Researcher: The target is Pcc1, a subunit of the Aeropyrum KEOPS complex: MARHKCTAEITLPGGPEIAESLEPDNLQTPPWLKITCTHQEGSVACTVEVEGCHSPRRILSLRNTIDDLLRSYRAATETLEATRK

The starting binder is a nanobody, numbered sequentially along its chain: QVQLQESGGGLVQAGGSLRLSCTASGRTSGLNDMGWFRQAPGKEREFVATVDLIDGITDYADSVKGRFTISRDNAKNTVYLQMNSLKPEDTAVYYCAALEYLLSGPRRWVWYWGQGTQVTVSS

Predicted complex (target, then binder):
Amino acid sequence: MARHKCTAEITLPGGPEIAESLEPDNLQTPPWLKITCTHQEGSVACTVEVEGCHSPRRILSLRNTIDDLLRSYRAATETLEATRK
Amino acid sequence: QVQLQESGGGLVQAGGSLRLSCTASGRTSGLNDMGWFRQAPGKEREFVATVDLIDGITDYADSVKGRFTISRDNAKNTVYLQMNSLKPEDTAVYYCAALEYLLSGPRRWVWYWGQGTQVTVSS
């Protein structure tokens, strides 16, 4: 049986402290969801993969994961700006 | 808030079959998935199978595909794991697991765990 896998990738400005803040807790994610975040020279790149994307519920999970990453990113950048002041 | 009770474990000869059951009670209306993990002595807990509680989509670890089948009885809040063609390598404590996705809060995915049931496959 062919399994439909959906992938989303986001790249955001940030250093290693931002990447560390976004690092996934694999013990908390479902086995059909994989999140990988890395950093390279001022950028943080995250990839989200979801198995079974023929299901609308799995596509919703992909969207929700992206939203969670963006919320975490916003919080991390706000914390860094506060410490500069 | 969610209690999980497993049953059906035991001792079986290689090549045999067992069926595990897990019943959820408590605040079950928010559960997204139910399924099974296992842990052999000295090893990390590993995923076995899950089923989505609304649309029934299933996921299996590669090591059990074709041999194990997960199913659910919605009226009883119960999931079953039918384990066929058992091998000594399947020997482990099997844990029922339930997954909730929270719509708000700092952590969105939350796992609930049962107490575990021993499965022993002799050669």
């Amino acid at each position: 049986m062919a399994r439909h896998k959906c992938t989303a990738e986001i790249t955001l400005p940030g250093g290693p402290e931002i990447a560390e803040s976004l690092e996934p807790d694999n013990l908390q994610t479902p086995p059909w969801l994989k999140i990988t975040c890395t950093h390279q020279e001022g950028s943080v790149a995250c990839t989200v993969e979801v198995e079974g994307c023929h299901s609308p519920r799995r596509i919703l999970s992909l969207r929700n994961t992206i939203d969670d990453l963006l919320r975490s990113y916003r919080a991390a950048t706000e914390t860094l700006e506060a410490t500069r002041k | 808030q969610v209690q999980l009770q497993e049953s059906g474990g035991g001792l079986v000869q290689a090549g045999g079959s067992l069926r595990l059951s897990c019943t959820a009670s408590g605040r079950t209306s928010g559960l997204n998935d139910m399924g099974w993990f296992r842990q052999a002595p000295g090893k990390e807990r590993e995923f076995v199978a899950t089923v989505d509680l609304i649309d029934g989509i299933t996921d299996y670890a590669d090591s059990v595909k074709g041999r194990f089948t997960i199913s659910r009885d919605n009226a009883k809040n119960t999931v079953y794991l039918q384990m066929n063609s058992l091998k000594p390598e399947d020997t482990a404590v099997y844990y029922c697991a339930a997954l909730e996705y929270l719509l708000s809060g700092p952590r969105r995915w939350v796992w609930y765990w049962g107490q575990g049931t021993q499965v022993t496959v002799s050669s």

What does the site look like?

Modeller: A target loop presents Pro30, Pro31 and Trp32 for packing, while Arg3, Arg57 and Arg58 face aspartates in the binder's CDR2. CDR3 reaches the target's Gln28, Asn64 and Asp68. All structures and binding effects here are computed and would need experimental confirmation. Each mutant is compared with the reference, the best design so far.

Researcher: Do N32D, D33W and I57L together reduce binding?

Modeller: No, predicted binding holds. In CDR1, Asp32 turns a hydrogen bond with target Arg57 into a salt bridge, while Trp33 packs on target Trp32 without the aspartate's hydrogen bond. In CDR2, Leu57 keeps target Arg58 but loses Gly52 and His54. Gains and losses may cancel, and the reference stays.

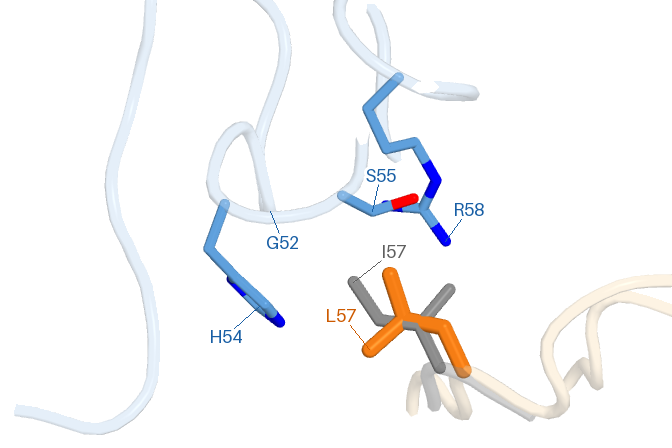
I57L by target Gly52, His54 and Arg58, with the old side chain gray, the new one orange and target residues blue. Dashes in these pictures mark polar contacts in a single prediction; only those that persist from model to model count as bonds in the text.

Researcher: Would T58Q with D59W make the binder better?

Modeller: Probably not; it looks worse, with no reliable placement on the target. Binder Thr58 only grazes the target, but Asp59 forms salt bridges with target Arg3 and Arg58. A bulky, neutral tryptophan cannot replace those, which makes it the likelier cause.

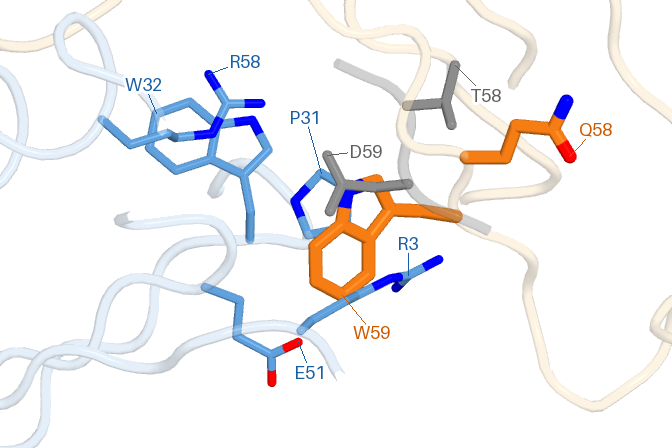
D59W and T58Q near target Arg3, Trp32 and Arg58.

Researcher: What should I expect from D55Y, D59G and V110I?

Modeller: Binding is likely much impaired, and the pose is uncertain. Binder Asp55 normally hydrogen-bonds to target Ser55 and lies against Arg57, while Val110 in CDR3 has no lasting contact. Removing both Asp55 and Asp59 plausibly leaves CDR2 poorly matched to a positive surface.

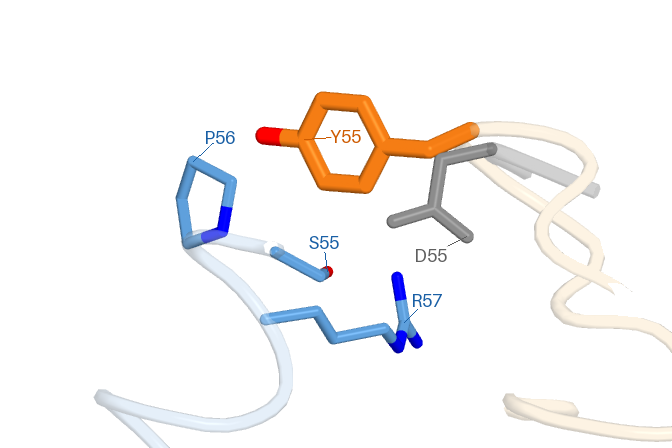
D55Y beside target Ser55, Pro56 and Arg57.

Researcher: Does combining D33W, I57L and L99A weaken binding?

Modeller: No, it is predicted to strengthen it, and this mutant becomes the reference. Trp33 now spans target Pro30, Pro31 and Trp32, a good surface for a broad aromatic ring. Ala99 in CDR3 gives up the leucine's contact with Pro30, and Leu57 packs on target Arg58. The binder's framework Phe37 also reaches Pro31, and Tyr101 hydrogen-bonds to the backbone of target Asn64.

Researcher: Why does that differ from the earlier mutant with D33W and I57L?

Modeller: There, with Leu99 present, Trp33 reaches only target Trp32. The smaller alanine may make room for it, though the two mutants also differ at binder position 32.

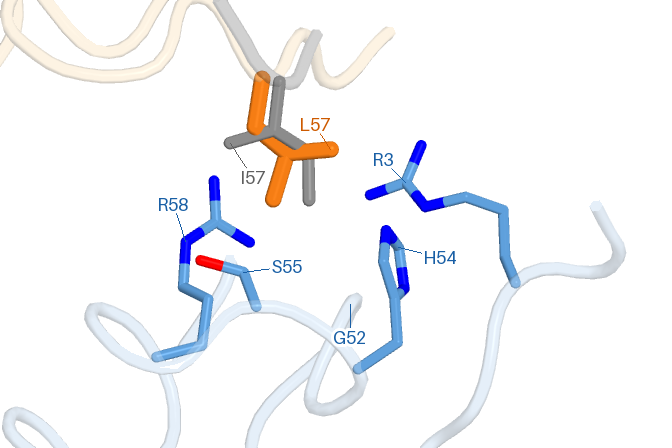
I57L near target Gly52, His54 and Arg58.

Researcher: Would L57Y, D59Y and Y101W improve on that?

Modeller: Probably not; it looks far worse and has no dependable pose. Tyrosines replace both binder Leu57 and Asp59 beside target Arg58, adding bulk and removing charge. Tryptophan also lacks the hydroxyl that Tyr101 offers near target Asn64. Any of these could contribute.

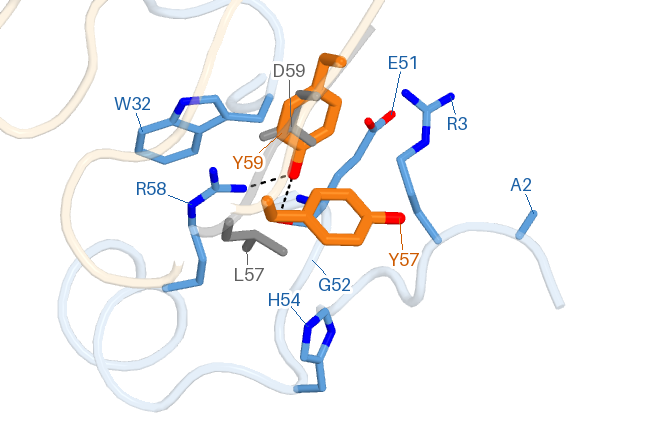
D59Y and L57Y near target Arg3, Gly52 and Arg58.

Researcher: How should D55S, T58L and R108K compare with the reference?

Modeller: Predicted binding is much weaker, with no clear docking arrangement. In the reference, Asp55 bonds to target Ser55, the backbone of Thr58 to target Arg3, and CDR3's Arg108 to target Asp68. Lysine keeps the positive charge but has fewer ways to hydrogen-bond, and serine drops a negative charge beside target Arg57. Their effects cannot be separated.

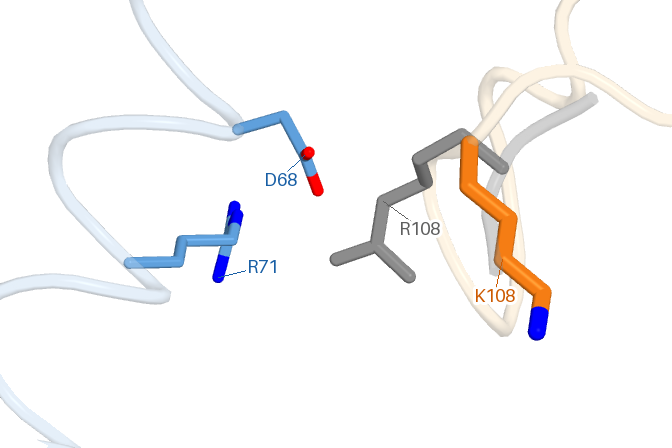
R108K beside target Asp68 and Arg71.

Researcher: Do T50V and D52S reduce binding?

Modeller: Yes, sharply in the prediction, which settles on no trustworthy pose. In CDR2, Thr50 packs on target Pro31, and Asp52 forms a salt bridge with target Arg57. Valine is close to threonine in shape, so the lost charge is the more obvious suspect.

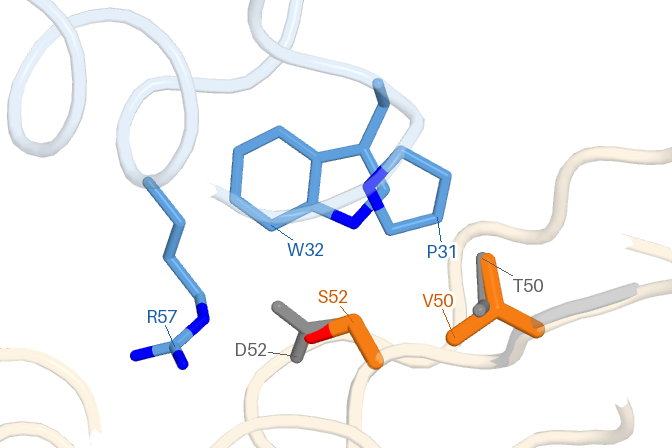
T50V and D52S overlaid on the reference pose, by target Pro31, Trp32 and Arg57.

Researcher: Would Y101L, R107I and R108K help?

Modeller: Probably not; it looks much worse, and its placement is unresolved. These CDR3 residues normally engage target Asn64, Gln28 and Asp68, respectively. Leucine and isoleucine side chains cannot hydrogen-bond, so they may suit this polar edge poorly.

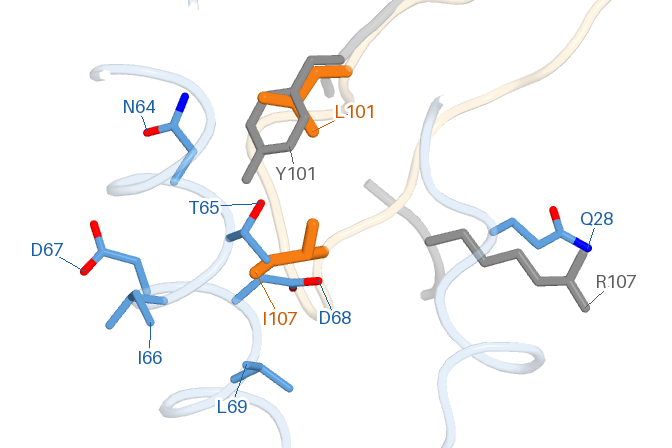
R107I and Y101L overlaid on the reference pose, near target Gln28, Asn64 and Asp68.

Researcher: What is the expected outcome of T50F with W109N?

Modeller: Binding is likely far weaker, with no convincing pose. Binder Thr50 sits against target Pro31, where phenylalanine may be too large. In CDR3, Trp109 covers target Pro30 and Trp32, which a small, polar asparagine could hardly do. Both substitutions alter packing around the same loop.

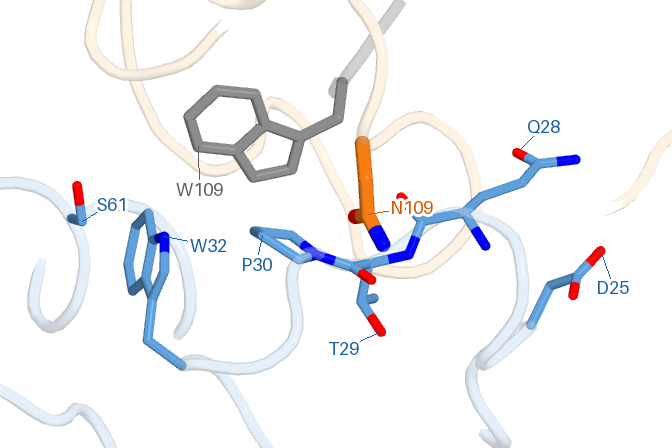
W109N near target Pro30 and Trp32.

Researcher: Does R107L with R108Q cost any binding?

Modeller: Yes, a great deal is predicted to be lost. Leu107 merely brushes target Gln28, where arginine makes a hydrogen bond. Gln108 still contacts target Asp68, but through a hydrogen bond instead of a salt bridge. Ending the close approach of like charges between binder Arg108 and target Arg71 apparently does not compensate. Binder Phe37 also leaves Pro31.

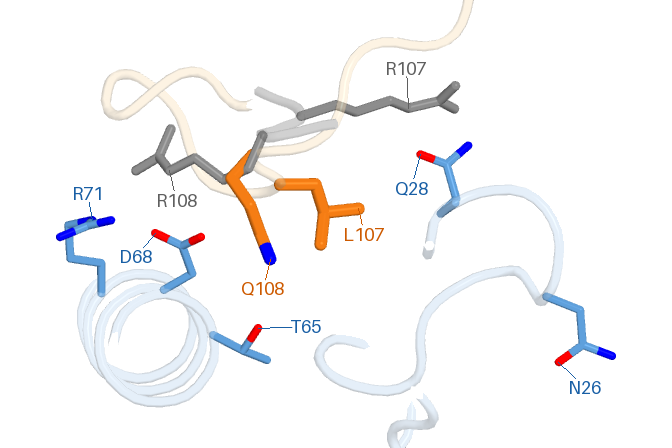
R107L and R108Q by target Gln28, Asp68 and Arg71.

Researcher: Would N32D with L102R make the binder better?

Modeller: Probably, yes, and this mutant is carried forward as the reference. Binder Asn32 hardly reaches target Arg57, whereas Asp32 forms a salt bridge with it, joining binder Asp52. Position 102 in CDR3 has no steady contact as leucine or arginine, and Tyr101 loses its bond to the backbone of target Asn64. The new bridge is the visible explanation, but N32D is not isolated, and the earlier mutant containing it shows no net gain.

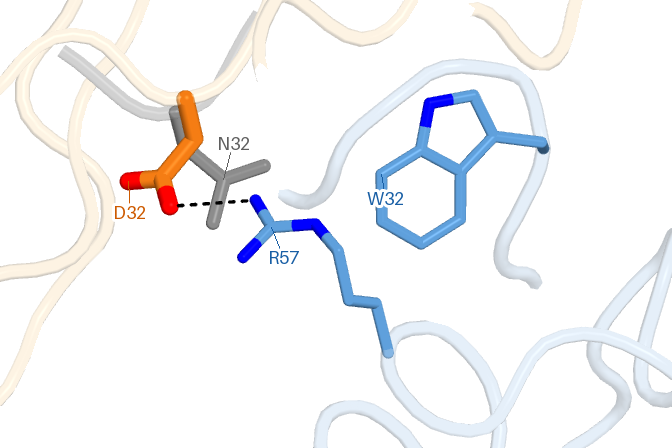
N32D beside target Trp32 and Arg57.

Researcher: Where should L57R with Y101A stand against this reference?

Modeller: Likely far below it, with no credible pose. Binder Leu57 packs on target Gly52 and Arg58, so arginine there would add positive charge to a positive patch. Alanine removes the Tyr101 side chain, which now packs on target Asn64 and hydrogen-bonds to Asp68. Either could be costly.

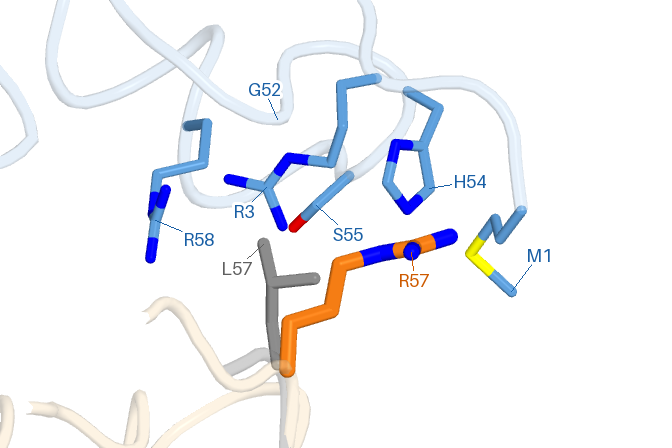
L57R overlaid on the reference pose, near target Arg3, Gly52 and Arg58.

Researcher: Do W33D, I54S and L103P reduce binding?

Modeller: Yes, the prediction is weaker. Asp33 gains a salt bridge with target Arg57 and keeps touching Trp32, but abandons both prolines. In CDR2, Ser54 loses the isoleucine's packing on target Arg57, while CDR3's Pro103 only skims target Arg71. Another ion pair seems not to repay the lost nonpolar contact.

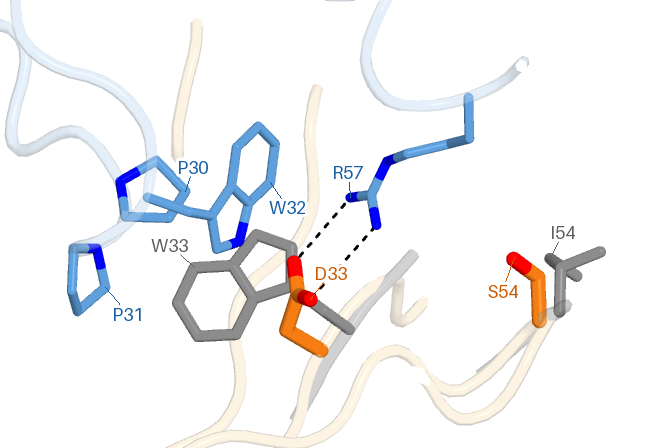
W33D and I54S near target Pro30, Pro31, Trp32 and Arg57.

Researcher: Would D59N, Y101E and G105D be an improvement?

Modeller: Probably not; it looks worse. Asn59 hydrogen-bonds to target Glu51 and Arg58 but forfeits both salt bridges. Glu101 bonds to target Ser61 instead of contacting Asn64 and Asp68, and Asp105 brings negative charge near that same Asp68. Poorer charge matching may outweigh the new contacts that binder Pro106 and Arg107 make.

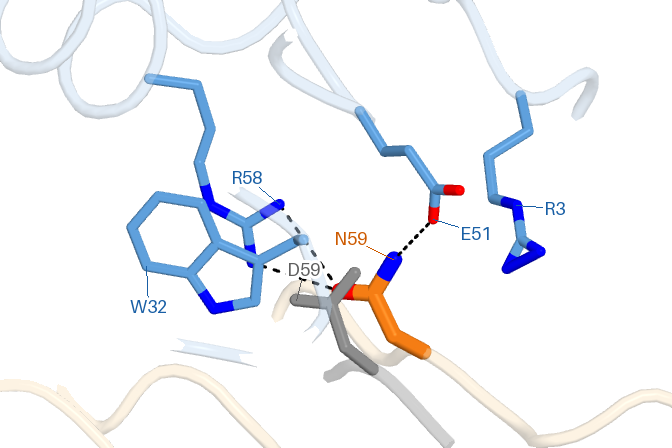
D59N among target Arg3, Trp32, Glu51 and Arg58.

Researcher: What do you expect from T58L with R107T?

Modeller: Binding is likely impaired relative to the reference. Leu58 keeps the backbone hydrogen bond to target Arg3. Thr107 makes no steady contact, which removes a like-charge approach to target Arg71, and binder Leu57 slips off target Gly52. These small changes do not really explain the decline.

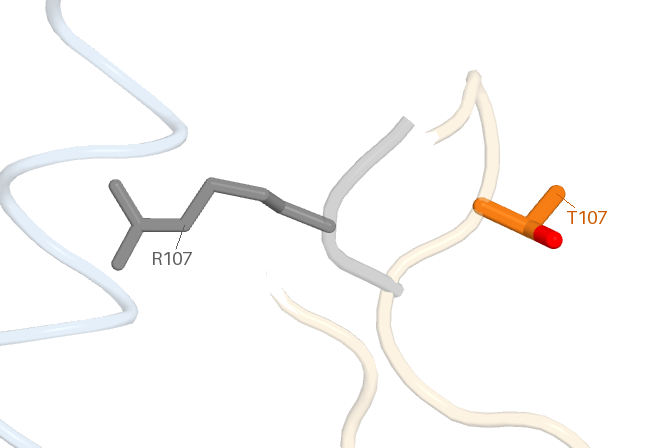
R107T, with the reference binder overlaid on the new pose and no target residue close enough to show.

Researcher: Does W33D with L57I weaken binding?

Modeller: Yes, by a large predicted margin, and the binder shifts on the target. Both are returns to starting residues. Asp33 scarcely touches target Trp32 and Arg58, while Ile57 moves to target Arg3. With Ala99 retained, neither tryptophan nor leucine is there to cover target Pro30 from positions 33 and 99, which may explain the slip.

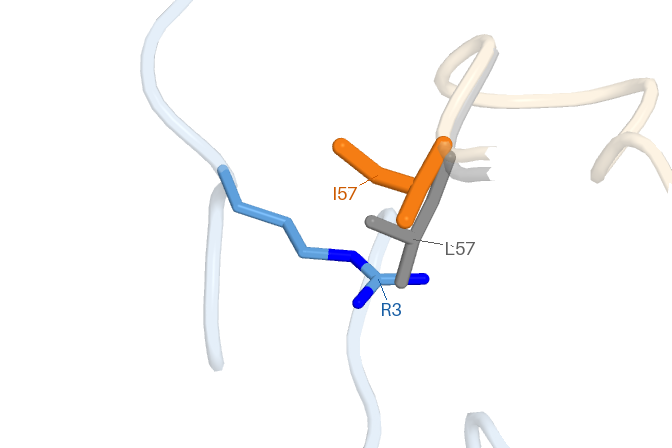
L57I near target Arg3, with the reference binder overlaid on the new pose.

Researcher: Would D55N, D59Y and W109S give a better binder?

Modeller: Probably not; it looks far worse, and no pose is well supported. Two CDR2 charges disappear from beside target Arg3, Arg57 and Arg58, and serine replaces the binder tryptophan covering target Pro30 and Trp32. Charge pairing and packing probably both suffer.

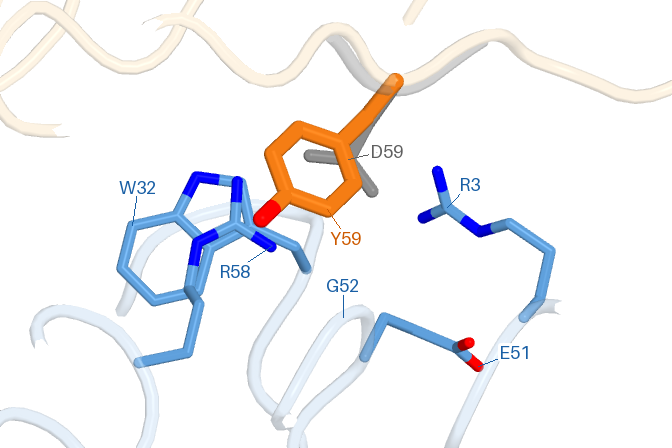
D59Y overlaid on the reference pose, near target Arg3, Trp32 and Arg58.

Researcher: What is the outlook for D52E, Y101R and W111S?

Modeller: Binding is likely much impaired, with the placement again doubtful. Glu52 keeps its charge, but its extra length may misalign the bridge to target Arg57. Arg101 replaces the ring on target Asn64, and Ser111 removes CDR3 packing on target Gln28 and Pro30. No single cause can be picked out.

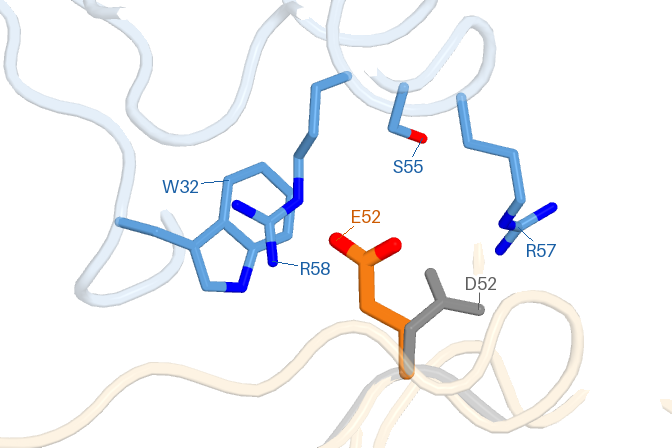
D52E overlaid on the reference pose, by target Trp32, Ser55 and Arg57.

Researcher: Which design is best overall?

Modeller: The one carrying N32D, D33W, I57L, L99A and L102R: QVQLQESGGGLVQAGGSLRLSCTASGRTSGLDWMGWFRQAPGKEREFVATVDLIDGLTDYADSVKGRFTISRDNAKNTVYLQMNSLKPEDTAVYYCAAAEYRLSGPRRWVWYWGQGTQVTVSS

It is predicted to bind far better than the start, although confidence in its interface is only moderate.

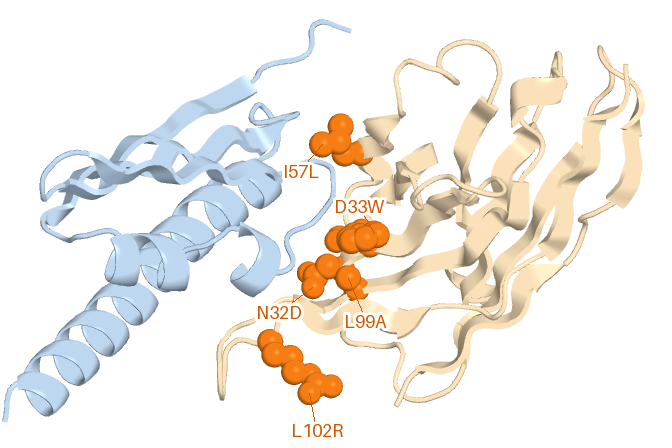
The whole final complex, with the target pale blue, the binder pale orange and side chains that differ from the start as orange spheres.

Researcher: So what does this target want from a binder?

Modeller: The predictions favor aromatic packing around target Pro30, Pro31 and Trp32. Binder Trp33, Trp109 and Trp111 supply it, supported by Phe37, Phe47 and Thr50, with a small residue at 99 that may leave room for Trp33.

They also favor negative charge facing the target's arginines: binder Asp32 and Asp52 for Arg57, with Asp55 alongside, and Asp59 for Arg3 and Arg58. Nonpolar Ile54 and Leu57 pack against target Arg57 and Arg58, while binder Tyr101 offers a ring and a hydroxyl to target Asn64 and Asp68.

The predictions argue against neutralizing the CDR2 aspartates, shrinking the interface tryptophans, or putting positive charge near target Arg58 or negative charge near Asp68. Every mutant replacing binder Arg107 or Arg108 also fares worse, though neither makes a clear favorable contact in the final model. Because substitutions always come in groups, these preferences remain inferences for any single position.